Substitutions in a minibinder against ketosteroid isomerase

The target is ketosteroid isomerase from Neoroseomonas.

Target sequence: MTNLPIPDADAATKAEIIDWLERFFACVREVDFKSAYPFWHDDIVIFGTFQELVRSRQAWTDTQWSNVWPRTKDFTLDAANTEVLASGDGSMAVAILPWTSTGFHPDGSEFPRPGRATIVLQKQPDGRWLGVHSHMSLGRGVPQDSHGNRPIKAR

Starting binder sequence: NKEGERIIKEIEKLLKKLYKILGSGDKSSKAFKESKKIIDKLQKLLKQAEKVLGKKDKDVKNNAVLIAAITARYEKEKAES

In silico complex, binder last:
Amino acid sequence: MTNLPIPDADAATKAEIIDWLERFFACVREVDFKSAYPFWHDDIVIFGTFQELVRSRQAWTDTQWSNVWPRTKDFTLDAANTEVLASGDGSMAVAILPWTSTGFHPDGSEFPRPGRATIVLQKQPDGRWLGVHSHMSLGRGVPQDSHGNRPIKAR
Amino acid sequence: NKEGERIIKEIEKLLKKLYKILGSGDKSSKAFKESKKIIDKLQKLLKQAEKVLGKKDKDVKNNAVLIAAITARYEKEKAES
């Protein structure tokens, strides 16, 4: 018996997930928590920066978004190198993608801050995709801390 | 390549505008006509970028995928209106 093929998403699903990713990345670039919040399930399961496992969208925003989005800039999806897998019934998708961003040293000088992500999404009954898991890591040798101070978008 | 950079910057500007229109929830005929005009211009700019920078250029490939994705969103929303 040979292995089943990798369950790559069909073109329509991949397009939906790429659109979802770009819309979320735009919120990150704008430090727009309010607009980003409904992209994610309230009971998400995620690796956080202060705990091994985070089980709350609110806790994730309080720890990760607050400490990263304002301190970096230009969070950019590498859409051409994005892979999307999907379950047979199309109800779940996994996005596997590189991204780039810009970090800041304490003196204000910039450095490249590339990374990668695995994002798991669940299709809701109304057809929306919600993120249910995110795991992001920085590229090799990228400094963990970034010292930007961009304002969080009001309302 | 300054000409290629200019074209990519314009693509990025138009994509941002298109995301704003589609994200607004405005389902009017006027909004869809404006979105279509932007999509047509994006396709023309993408072809120009391909000529100047090549189809294998990182920015060309990335924007081609993004343009295709938001075009699919536009078609789906128009069909549902």
């Amino acid at each position: 018996m040979t292995n089943l093929p990798i369950p790559d998403a069909d073109a329509a699903t991949k397009a939906e997930i790429i659109d979802w990713l770009e819309r979320f990345f735009a919120c990150v670039r704008e430090v727009d928590f309010k607009s980003a919040y409904p992209f994610w399930h309230d009971d998400i399961v995620i690796f956080g920066t202060f705990q091994e496992l985070v089980r709350s969208r609110q806790a994730w925003t309080d720890t990760q978004w607050s400490n990263v989005w304002p301190r970096t800039k230009d969070f950019t999806l590498d859409a051409a190198n994005t892979e999307v897998l999907a379950s047979g019934d199309g109800s779940m998708a996994v996005a596997i993608l590189p991204w780039t961003s810009t970090g800041f040293h304490p003196d204000g000088s910039e450095f490249p801050r590339p990374g990668r992500a695995t994002i798991v999404l669940q299709k809701q009954p109304d057809g929306r995709w919600l993120g249910v898991h995110s795991h992001m890591s920085l590229g090799r040798g990228v400094p963990q801390d970034s010292h930007g101070n961009r304002p969080i978008k009001a309302r | 390549n300054k000409e290629g950079e200019r074209i990519i910057k314009e693509i990025e500007k138009l994509l941002k505008k298109l995301y704003k229109i589609l994200g607004s929830g405005d389902k009017s005929s006027k909004a869809f006509k404006e979105s279509k005009k932007i999509i047509d211009k994006l396709q023309k700019l993408l072809k120009q970028a391909e000529k100047v920078l090549g189809k294998k250029d990182k920015d060309v490939k990335n924007n081609a995928v993004l343009i295709a994705a938001i075009t699919a969103r536009y078609e789906k929303e128009k069909a549902e209106s």

Every complex described here is a computed model, and the binding outcomes drawn from those models are predictions, not measurements.

The first variant makes the substitution L66Q in helix 3 of the binder, where leucine rests against target E22 and A79. It ranks far lower than the starting design, which remains the parent (the best design so far). No reliable bound arrangement emerges. Glutamine is similar in size but polar, so the likely cost is the loss of a nonpolar fit against the target's alanine.

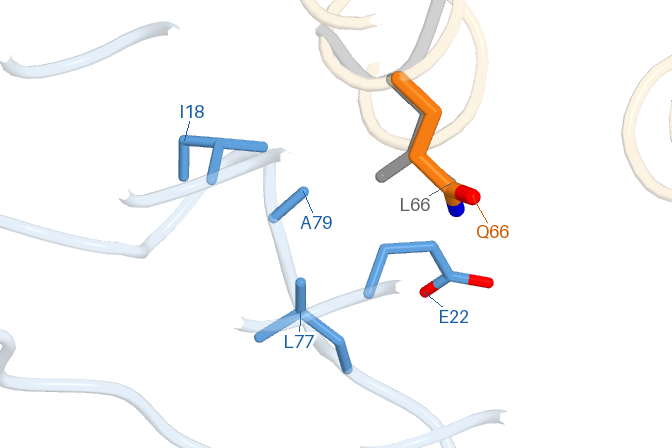
L66Q is overlaid on the parent's pose near target I18, E22, L77 and A79, with the old side chain gray, the new one orange and target residues blue. In every panel, a dashed line is a polar contact in that particular model; the text goes by what most predictions agree on, which may be fewer bonds.

N62L replaces a helix 3 asparagine that hydrogen bonds to the backbone of target L77, A79 and A80 and lies against D78 and A79. The substitution is predicted to impair binding. The binder adopts a different pose, with the leucine against target V45. A leucine side chain cannot form hydrogen bonds, which suggests that those made by asparagine help hold the original placement.

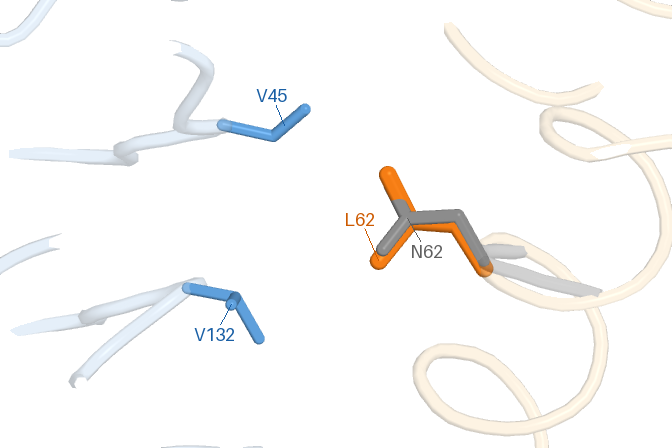
N62L is shown near target V45 and V132, with the old binder overlaid on the new pose.

Further along helix 3, A72N changes an alanine that only grazes target A15. This variant ranks higher and becomes the parent. The asparagine makes fuller contact with A15, probably because its longer side chain reaches across a gap that a methyl group leaves open.

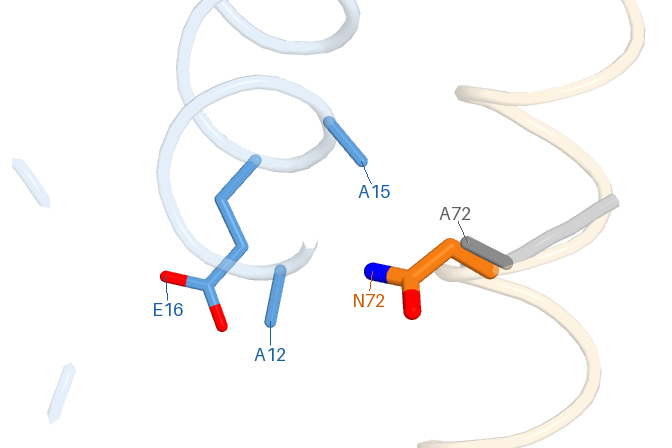
A72N is shown with target A12, A15 and E16.

K16Y and K76E come together. Binder K16, in helix 1, forms a salt bridge with target E30 in the starting design but hardly reaches it in the parent, while K76, in helix 3, forms one with target E16. The pair is computed to be strongly unfavorable, and the binder cannot be placed with confidence. Glutamate at 76 would face a like charge, a plausible cause, though its effect cannot be separated from the tyrosine's.

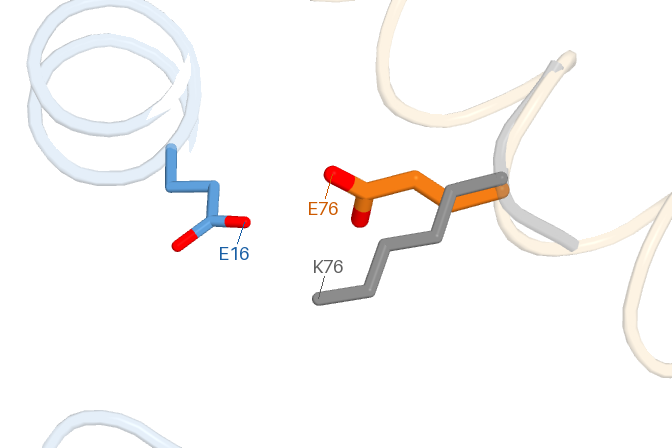
K76E is overlaid on the parent's pose beside target E16.

S29G removes the side chain of a helix 2 serine that has no lasting contact with the target. The ranking is essentially unchanged, and the parent is kept. Glycine also stays clear of the target, consistent with a position that contributes little to the interface.

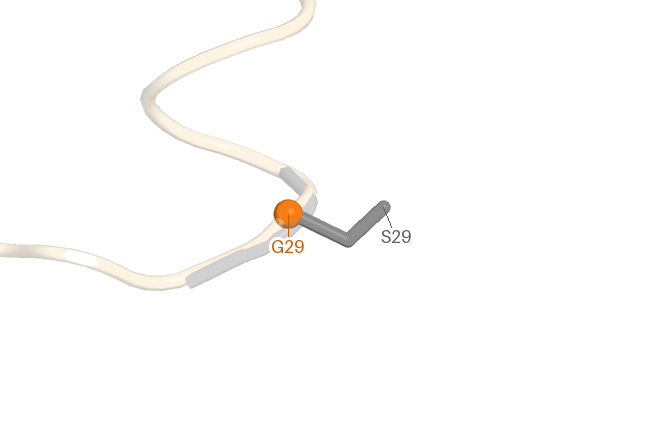
S29G is shown, with no target residue close enough to draw.

The next variant combines K44S, at a helix 2 lysine off the interface, with N72A, at the asparagine lying against target A15. It ranks much worse than the parent. Serine makes no regular target contact, and the restored alanine only brushes A15. The reduced contact may contribute, but so may a change within helix 2, and this variant does not distinguish them.

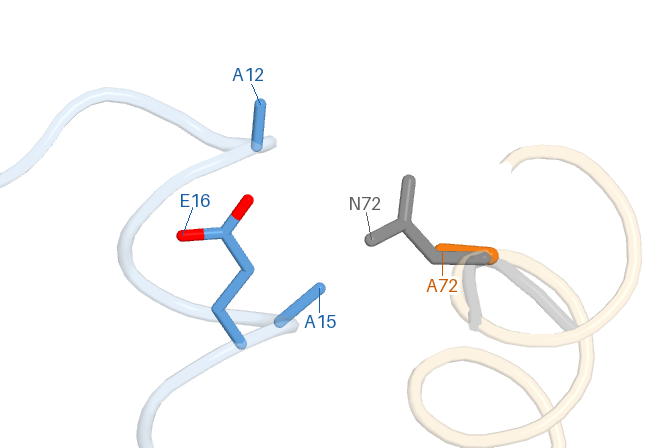
N72A is shown with target A12, A15 and E16.

In a binder loop, K56N replaces a lysine that does not engage the target. The substitution is computed to be about neutral and is not kept. Asparagine does not engage it either, so the charge here appears to matter little.

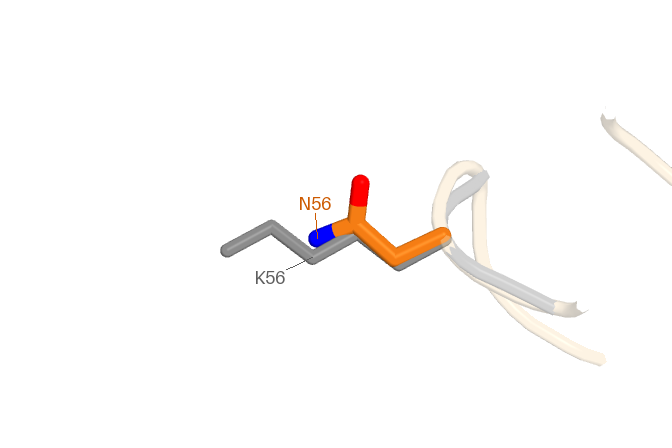
K56N is shown, with no target residue within drawing range.

L66K puts a positive charge in place of the helix 3 leucine that contacts target E22 and A79. It is predicted to impair binding severely. The lysine keeps both neighbors and adds a salt bridge with E22, while binder Y19 loses its contact with E22 and gains a hydrogen bond to target D19. Taken with L66Q, this suggests that the position needs a nonpolar side chain, and that a salt bridge does not repay the cost of drawing a charged group out of water.

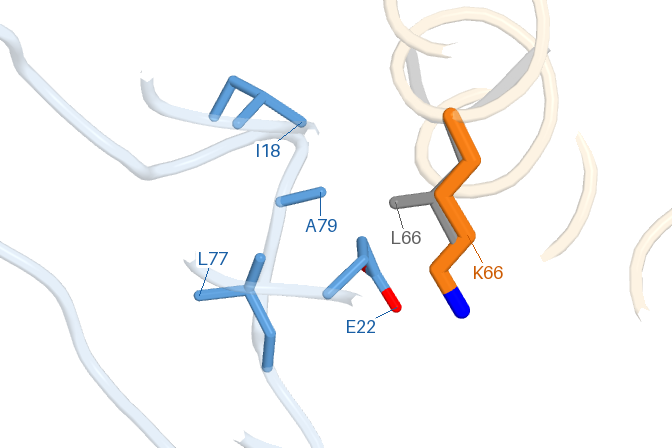
L66K is shown with target I18, E22, L77 and A79.

N1S alters the binder's first residue, which has no settled partner on the target. The variant ranks about level with the parent, which stays in place. Serine finds no partner either, as might be expected at a chain end outside the interface.

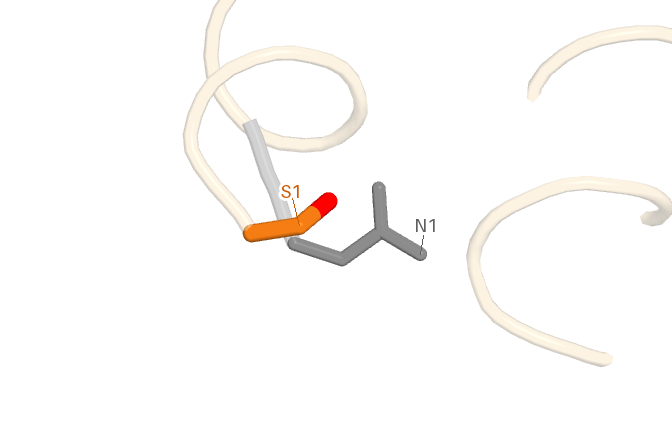
N1S is shown, with no target residue near enough to include.

E77L exchanges a helix 3 glutamate, which makes no consistent target contact, for a hydrophobic residue. This is computed to be highly unfavorable, and the model gives no dependable pose. The parent's contacts do not explain the drop.

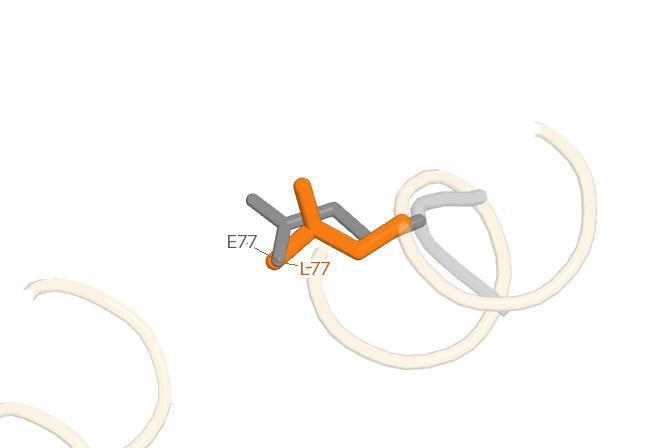
Binder E77L is overlaid on the parent's pose, with no target residue close enough to draw.

K61V and V65F lie a turn apart in helix 3. The lysine skims target A80, and the valine nestles among target I18, A79 and A80. Together the substitutions rank far lower, leaving the binder's placement uncertain. Phenylalanine may be too large for the space that valine fills, although K61V could share responsibility.

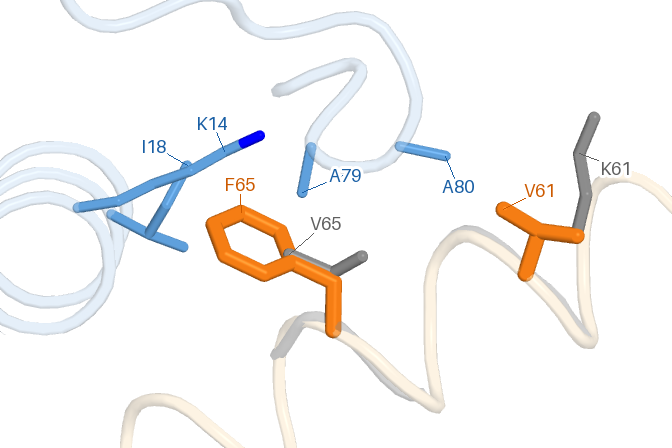
V65F and K61V are overlaid on the parent's pose near target K14, I18, A79 and A80.

Another variant pairs V65L, at that same valine against target I18, A79 and A80, with K76L, at the lysine bridging to target E16. The combination is predicted to impair binding greatly and yields no trustworthy complex. Leucine at 76 cannot keep the salt bridge, and leucine at 65 is longer than valine and branches differently. Either change could account for the result.

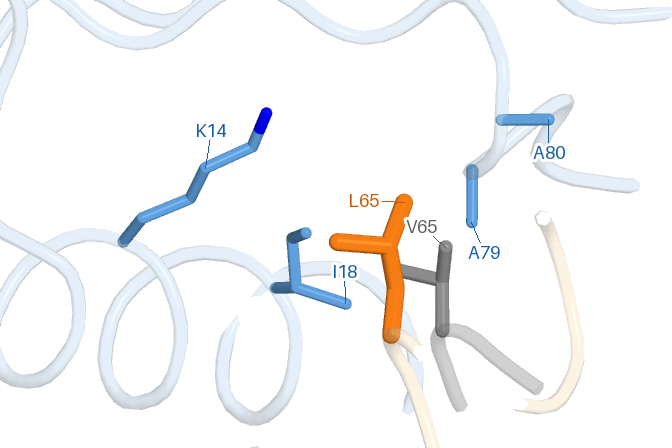
V65L is shown with target K14, I18, A79 and A80.

G23D in helix 1 is combined with E77L in helix 3, where neither original residue holds a contact with the target. The variant ranks far higher and becomes the parent, carrying both substitutions along with N72. The new aspartate just reaches target R23, and binder L77 stays off the interface. Because E77L alone is strongly unfavorable on the same parent, G23D makes the difference in this pairing, though it is not tested by itself. Attraction to the arginine may help, as may replacing a flexible glycine in a helix, but so light a contact does not explain the size of the gain.

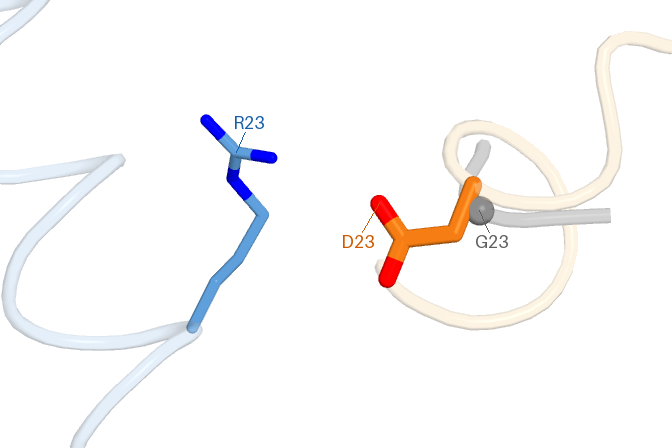
G23D is shown with target R23.

V65Y and I70L both alter helix 3, where the valine still sits against target I18, A79 and A80 and the isoleucine lightly touches target D19. This pair is computed to be very unfavorable, with no well-defined bound position. Every variant that enlarges residue 65 ranks far lower, which points to a tight space, although each also carries a second substitution.

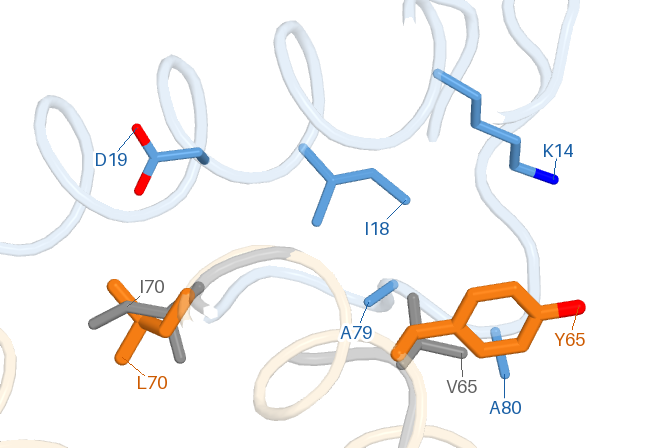
V65Y and I70L are shown with target K14, I18, D19, A79 and A80.

Q43K changes a helix 2 glutamine with no sustained target contact, and N72A accompanies it, shortening the residue that meets target A15. Predicted binding is about the same, so the parent is retained. The lysine stays off the target, and the alanine again scarcely reaches A15. The fuller contact at 72 therefore seems dispensable in this parent, unless Q43K offsets its loss.

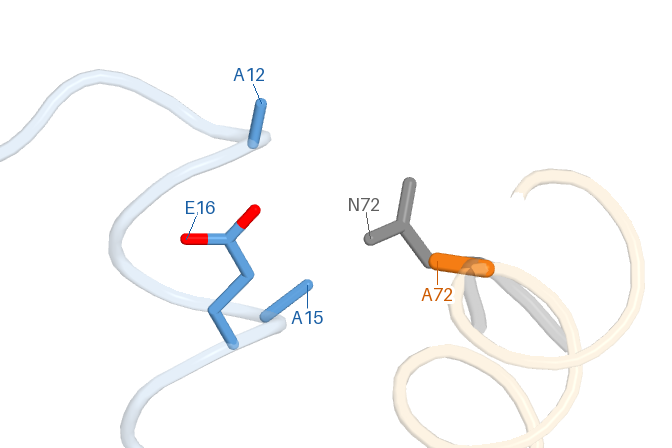
N72A is shown beside target A12, A15 and E16.

R73H replaces a helix 3 arginine that lies against target D19 and R23, forming a salt bridge with the aspartate despite the nearby like charge of R23. The variant ranks much lower. Histidine still touches D19 but loses the salt bridge and the R23 contact. Elsewhere, binder K16 and D23 gain salt bridges with target E30 and R23, respectively, and binder K76 settles against target E16, yet these do not compensate. Histidine, shorter and mostly uncharged, probably lacks the reach and charge that this position uses.

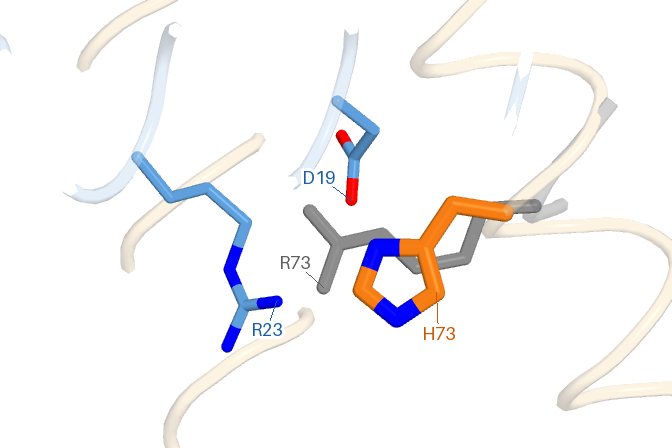
R73H is shown with target D19 and R23.

The best design overall carries G23D, A72N and E77L. It ranks far higher than the starting design, and its interface is predicted with confidence.

Final binder sequence: NKEGERIIKEIEKLLKKLYKILDSGDKSSKAFKESKKIIDKLQKLLKQAEKVLGKKDKDVKNNAVLIAAITNRYEKLKAES

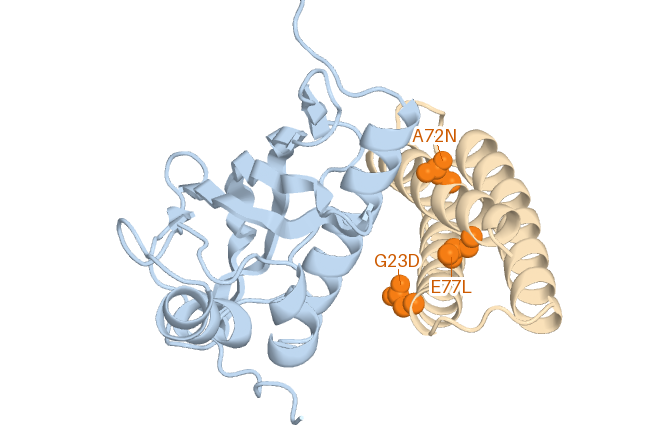
The whole final complex is shown with the target pale blue, the binder pale orange and the side chains that differ from the start as orange spheres.

The predictions favor a binder that lays helix 3 across the target's helical surface from A15 to R23 and the neighboring loop from L77 to A80. At the loop, they favor asparagine at binder position 62 for hydrogen bonds to the backbone. Modestly sized nonpolar side chains fill the center: binder V65 against target I18, A79 and A80, L66 against target E22 and A79, and A69 against target A15, I18 and D19. Long, positively charged side chains meet the target's acidic residues, with binder R73 pairing with D19 and K76 with E16. From helix 1, binder Y19 covers target E22 and R23, though neither it nor A69 is tested by substitution.

At the edges, the preferences depend on the rest of the sequence. Binder N72 is predicted to improve binding in the starting design but appears less important later, and D23 is favored in combination with binder L77. The predictions argue against leucine at 62, polar or charged residues at 66 and histidine at 73. On the weaker evidence of paired substitutions, they also argue against extra bulk at 65 and loss of the positive charge at 76. They favor keeping these central contacts over trading them for new salt bridges.